Target: ferredoxin from Actinomycetes.

Target sequence: MSIKVTFRLADGSARVVVAEPGTSVMRVAVENGVPGIVGECGGEMSCATCHVHVDPDLAFRSMSADEEDMLEAVDDRLPTSRLGCQLILRDELGEIAVTVPS

Starting minibinder sequence: NALPRDARKRIDIIVRILRRSVPDPAEVRRARRVFEDIARRVLRERGRYSKREARRRAEREFERRMRGSSLYRRLLSALRWLIRPLL

Modelled complex:
Amino acid sequence: MSIKVTFRLADGSARVVVAEPGTSVMRVAVENGVPGIVGECGGEMSCATCHVHVDPDLAFRSMSADEEDMLEAVDDRLPTSRLGCQLILRDELGEIAVTVPS
Amino acid sequence: NALPRDARKRIDIIVRILRRSVPDPAEVRRARRVFEDIARRVLRERGRYSKREARRRAEREFERRMRGSSLYRRLLSALRWLIRPLL
């Protein structure tokens, strides 16, 4: 089953991508050229360049201590902040939306 | 010279993460010193090289000082993140 991922961009536009379960939000964004998501470390938790804001109703894995620490380095941190490399898509999500911080 | 606050914060975060996964605290302290030294060098050399050349010089020093470390690839990405705003 595929998942529809909407990236809400800083300019107010949206990018909609269809993705497969088992990949991360960061990888989907990078592979589809979503502006504002760099993924410098490829998901190794040694950078914060895949920062997104996520709908709090979505059931992703709990934030690890490493992710919590990396998020200290982001400028626009909100309670909804996650690193996109840690957000693994699952079948039951169906559709999700994330916001790319400005 | 004192590093900019943002660079110090990034180094502190990287070190905190390393302390969870690297059992030898001396290796963590060495990695910290390498990051600090390279960040200071990038700042000292600012304006003397193109951004691409400055990044390449920093990465060569990192490779030389971290040669043989099992952490090399992970920390190379962290180095890139650390120095990008300094270039």

All structures and binding effects here were computed, and confirming them would take experiments.

## Variant 1: E63R

Introducing E63R was predicted to leave binding about level with the starting design, which served as the reference. Binder position 63, on helix 3, made no steady target contact as either glutamate or arginine, so the charge reversal probably lay too far from the interface to matter. It was not kept.

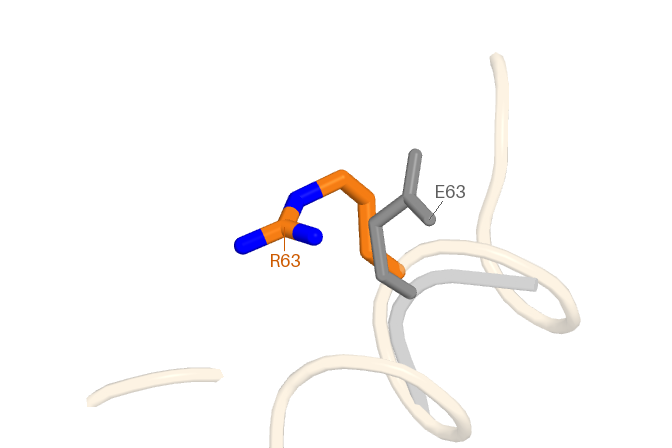
E63R, with the old side chain in gray and the new one in orange; target residues, blue in close-ups, are too distant to appear here. The close-ups each come from a single predicted structure, whose polar contacts are dashed; the text goes by what most predictions agree on, which may be fewer bonds.

## Variant 2: R20V

After R20V, the modelled binder held the target far more loosely than the reference did. On binder helix 1, R20 had rested against target A65 and formed salt bridges with D66 and D69. With valine, no reliable bound arrangement emerged. A short, uncharged side chain cannot pair with those carboxylates, which likely explained the loss. R20 stayed.

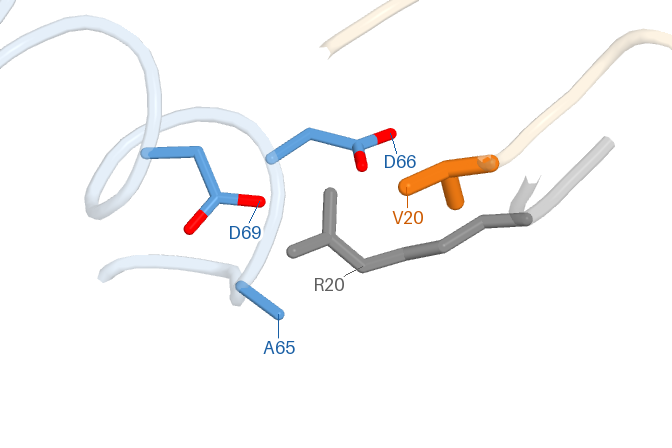
R20V beside target A65, D66 and D69.

## Variant 3: R84T

With R84T introduced, the computed affinity held roughly steady. R84, on binder helix 4, had only grazed target E40 and T49, and threonine made no lasting contact. Those light touches apparently contributed little in this design. The reference was unchanged.

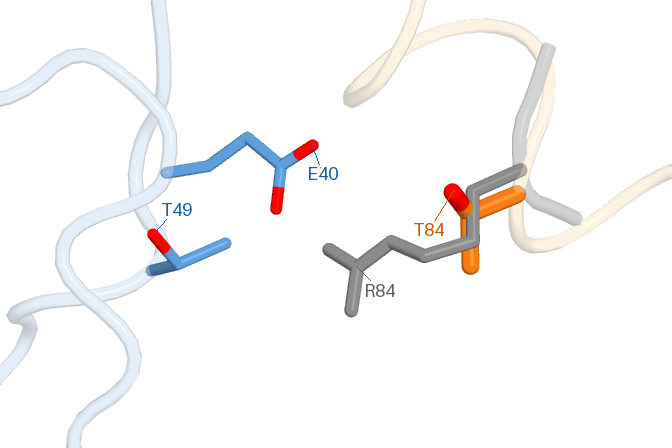
R84T with target E40 and T49.

## Variant 4: R20K and A78N

Together, R20K and A78N made predicted binding much weaker, and both were dropped. Binder R20 had bridged to target D66 and D69, while A78 on helix 4 had brushed target S46. The variant could not be placed on the target with confidence. Lysine keeps the positive charge but lacks arginine's broad hydrogen-bonding group, and asparagine needs more room than alanine. Either change could have been responsible.

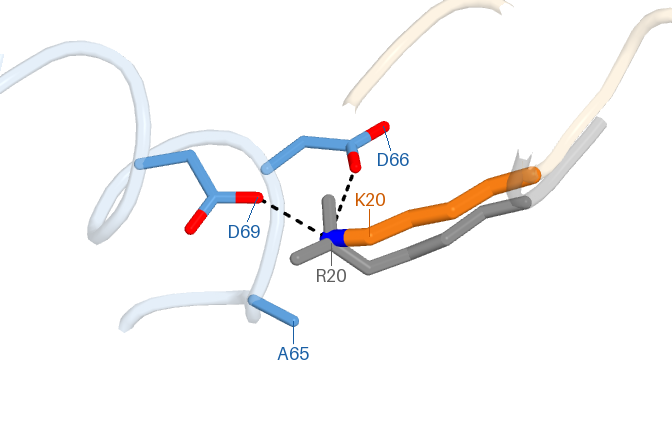
R20K near target A65, D66 and D69.

## Variant 5: A78S

Introducing A78S left predicted binding essentially intact. Where the binder's alanine had lightly touched target S46, serine formed a hydrogen bond to that residue's backbone. The bond may only have repaid the cost of taking a hydroxyl out of water. A78 was retained.

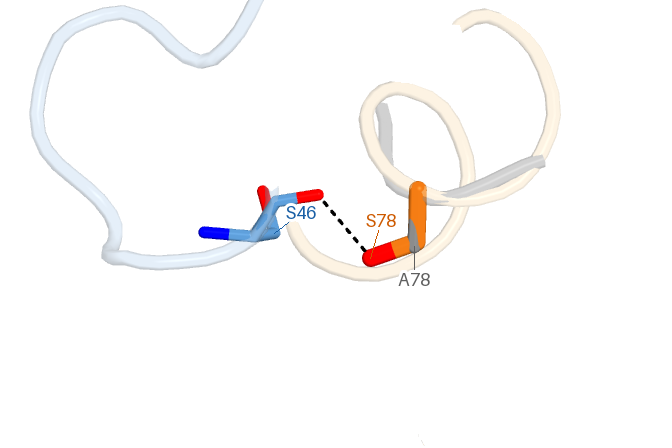
A78S next to target S46.

## Variant 6: P85G

After P85G, the binder was expected to hold on about as tightly as the reference. Neither residue at this helix 4 position engaged the target steadily, and the extra backbone freedom of glycine seemed to matter little. It was not carried forward.

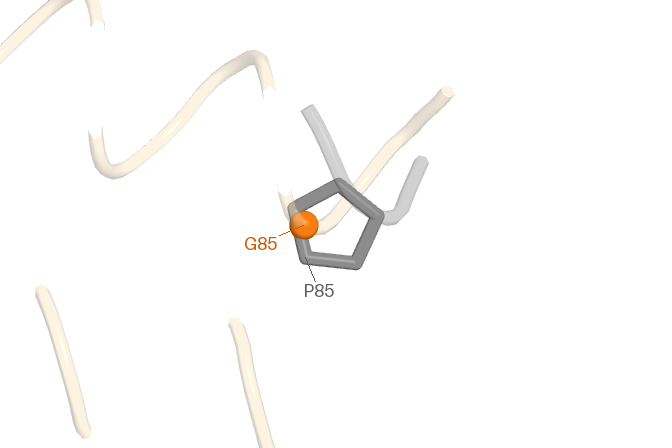
P85G, with no target residue close enough to draw.

## Variant 7: I13R

With I13R introduced, the computed affinity fell sharply. I13, on binder helix 1, had nestled against target D69, M70, E72 and A73, whereas the arginine variant had no dependable binding pose. Despite the nearby acids, this spot appeared to suit a compact hydrophobic side chain that could lie against the methionine and alanine. I13 stayed.

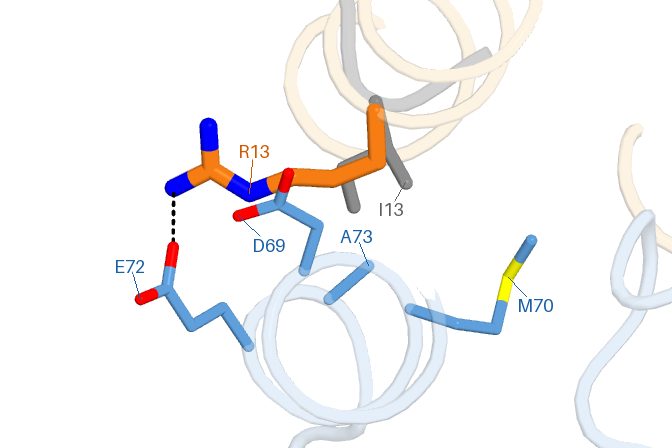
I13R among target D69, M70, E72 and A73.

## Variant 8: R20L

R20L made modelled binding far weaker and was discarded. The variant's placement was too uncertain to assign new contacts. Leucine reaches farther than valine, but it is equally unable to replace the salt bridges from binder R20 to target D66 and D69. Hydrophobic bulk seemed no substitute for that pairing.

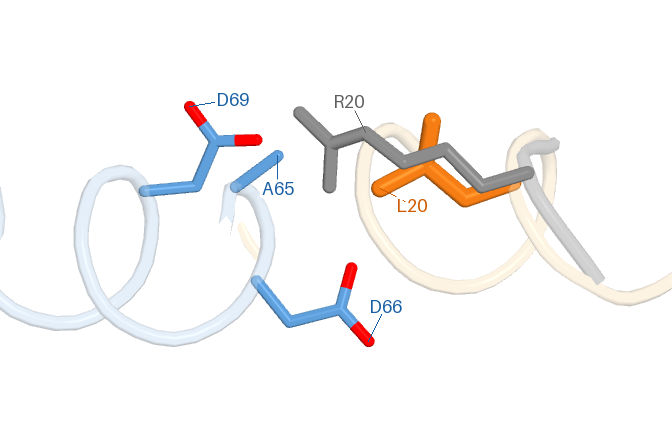
R20L laid onto the earlier design's pose, with target A65, D66 and D69.

## Variant 9: S77G

Introducing S77G was predicted to raise binding, and this variant became the reference. S77, on binder helix 4, had sat against target C41, while glycine only skimmed E40, C41 and C47. Its binder neighbours gained packing, however: A78 against target S46, and W81 against target T49. Removing the side chain plausibly let the helix settle closer to this target loop.

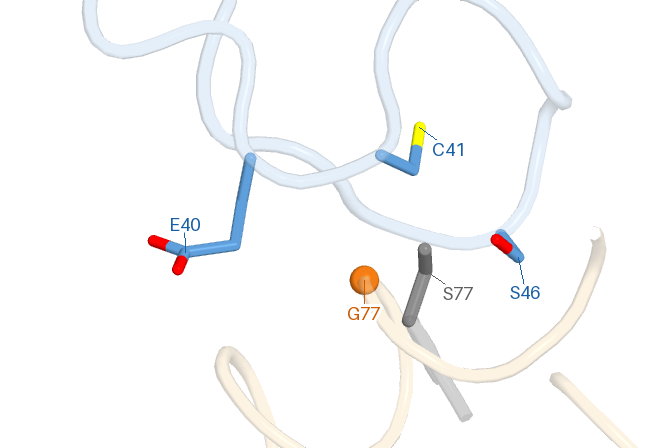
S77G with target E40, C41 and S46.

## Variant 10: F35L

After F35L, the modelled binder held the target more tightly than the reference did. Position 35, on binder helix 2, had no steady target contact before or after, yet binder W81 gained packing against target S46. The smaller hydrophobic residue may have adjusted how the helices fitted together, shifting the binding face indirectly. F35L joined S77G in the reference.

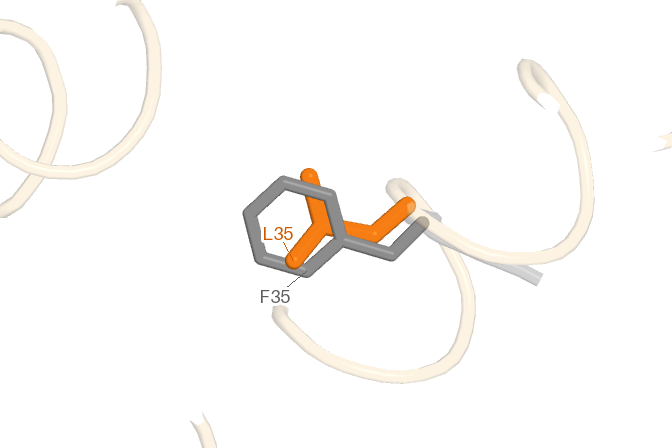
F35L, with no target residue in drawing range.

## Variant 11: A39L and I83V

With A39L and I83V introduced, the predicted affinity rose, and both were added to the reference. Neither binder position, 39 on helix 2 or 83 on helix 4, touched the target consistently in either form, so the contacts did not explain the gain. Altered internal packing was possible, but the effects of the two substitutions could not be separated.

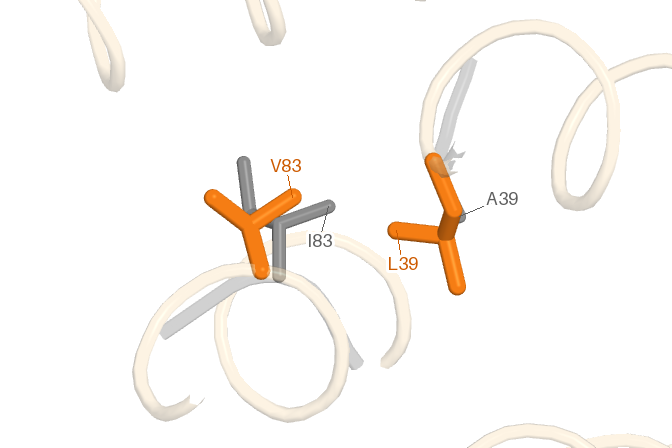
A39L and I83V, with no target residue near enough to show.

## Variant 12: R29A

R29A made no appreciable difference to computed binding. Both arginine and alanine at this binder helix 2 position lacked a steady partner on the target, suggesting that a positive charge there was dispensable. The reference stood.

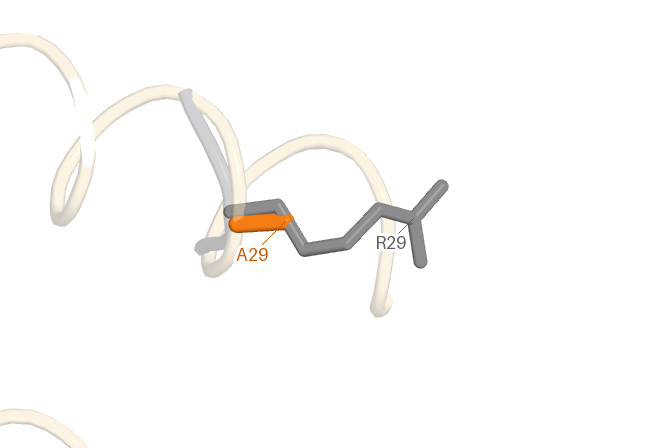
R29A, with no target residue close enough to appear.

## Variant 13: D6E and P85L

Introducing D6E and P85L left predicted binding about where it was. On binder helix 1, the longer glutamate just reached target A73, where aspartate had made no steady contact. Binder position 85 remained unengaged. So faint a new touch probably added little, and neither substitution was kept.

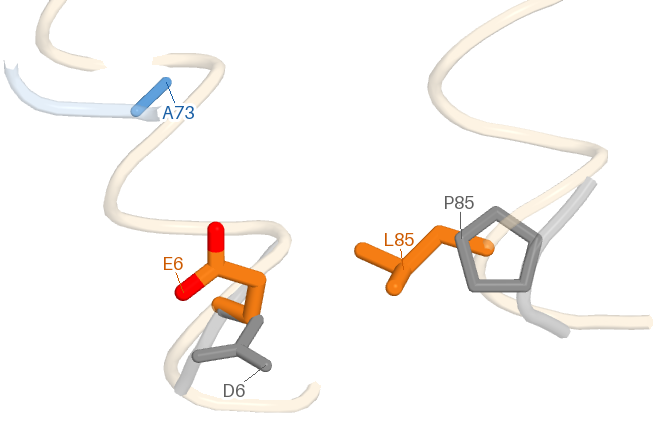
D6E and P85L, shown with target A73.

## Variant 14: R74D and L75R

After R74D and L75R, the binder was predicted to hold on far more loosely than the reference. R74, on binder helix 4, had lain against target E44 and used its backbone to hydrogen-bond to target S46; aspartate only grazed both. Binder R75 formed a hydrogen bond to S46, which leucine had merely brushed, and binder I14 gained packing there too. However, binder I17 lost its packing with target M45, as did W81 with target S46 and T49.

A negative charge near target E44 may have pushed the helix out of place, although L75R could also have disturbed the fit. Both were dropped.

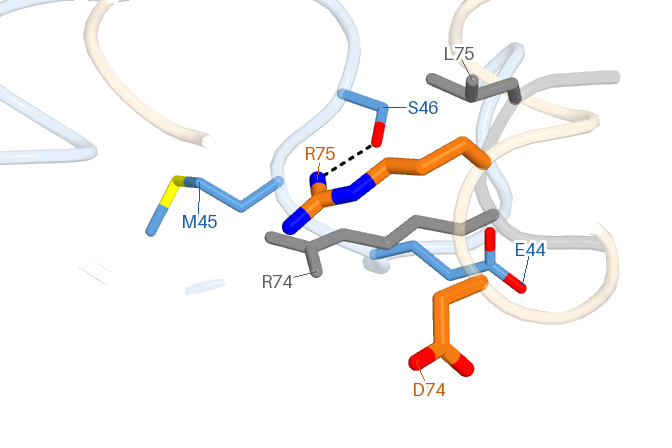
R74D and L75R with target E44, M45 and S46.

## Variant 15: R20I

With R20I introduced, the computed affinity fell steeply, and R20 was again retained. No trustworthy pose remained once the binder lost the arginine that had contacted target A65, D66 and D69. Isoleucine behaved like valine and leucine, suggesting that even the improved reference depended on those salt bridges.

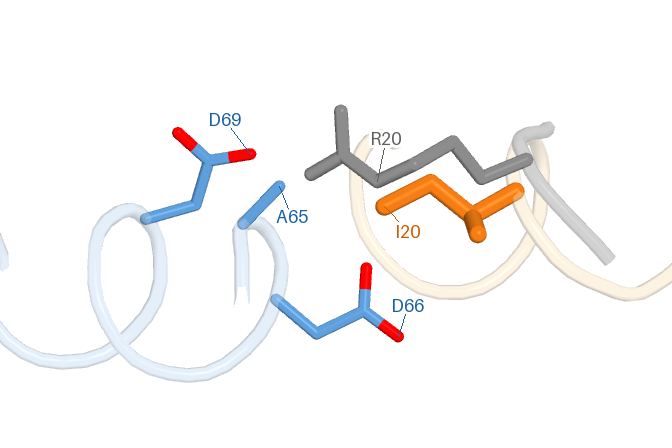
R20I superimposed on the earlier design's pose, beside target A65, D66 and D69.

## Variant 16: G77M

G77M made predicted binding weaker. Methionine pressed against target C41 and E44, where the binder's glycine had only skimmed E40 and C41. Meanwhile, binder I17, A78 and W81 lost packing with target M45, S46 and T49, respectively. The last two were the contacts gained with S77G, supporting the inference that a side chain here propped helix 4 away from the loop. G77 stayed.

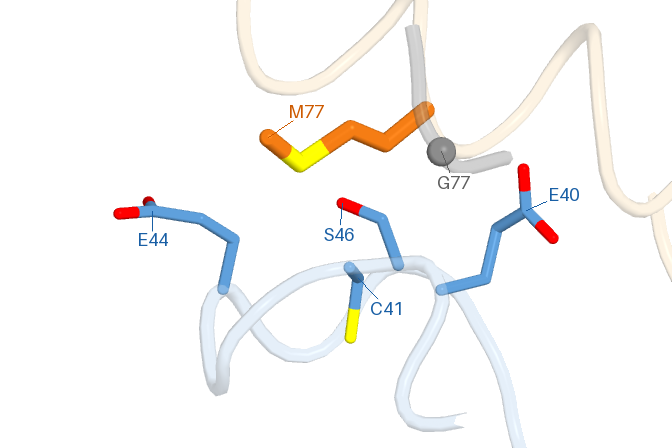
G77M near target E40, C41, E44 and S46.

## Variant 17: L43A and R52E

Introducing L43A and R52E left modelled binding largely unchanged. Binder positions 43, on helix 2, and 52, on helix 3, made no persistent target contact before or after, which was probably why the pair was tolerated. Neither was adopted.

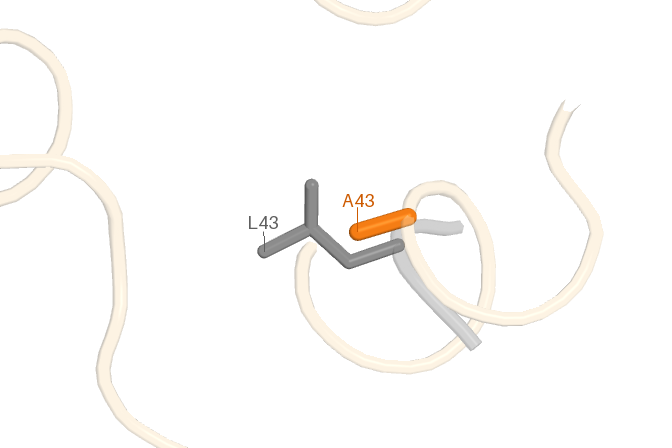
L43A, with no target residue near enough to draw.

## Final design

The best design was variant 11, carrying F35L, A39L, S77G and I83V. It was predicted to bind far better than the starting design, with a confidently modelled interface.

Final sequence: NALPRDARKRIDIIVRILRRSVPDPAEVRRARRVLEDILRRVLRERGRYSKREARRRAEREFERRMRGSSLYRRLLGALRWLVRPLL

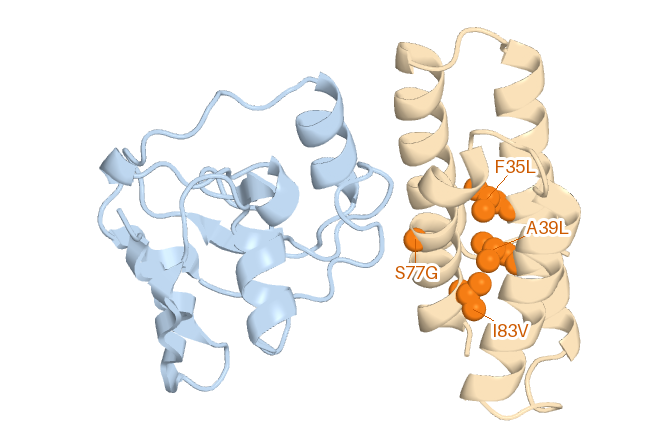
The whole final complex, with the target in pale blue, the binder in pale orange and side chains that differ from the start as orange spheres.

## What this target wants from a binder

Along the target's acidic helix, the predictions favored hydrophobic packing flanked by positive charge from binder helix 1. Binder I13 and I17 covered target M70 and its neighbours, R20 paired with target D66 and D69, and R16 with target D69 and E72. Binder K9 hydrogen-bonded to the E72 backbone.

At the target loop spanning E40 to T49, they favored a close approach by binder helix 4, with glycine at 77 and a small residue at 78. The large aromatic ring of binder W81 linked target S46 through T49 with M70 and A73. Binder R74 contacted target E44 and S46, R80 rested on target E40, and R84 formed a salt bridge with E40 in the final model. Binder K9, R16, I17, R80 and W81 were never varied, so their importance was inferred from contacts alone.

The predictions argued against hydrophobic replacements for binder R20, arginine at 13, bulk at 77, and the pairs R20K with A78N and R74D with L75R. Away from the interface, charge changes did little, while some exchanges among hydrophobic residues improved computed binding.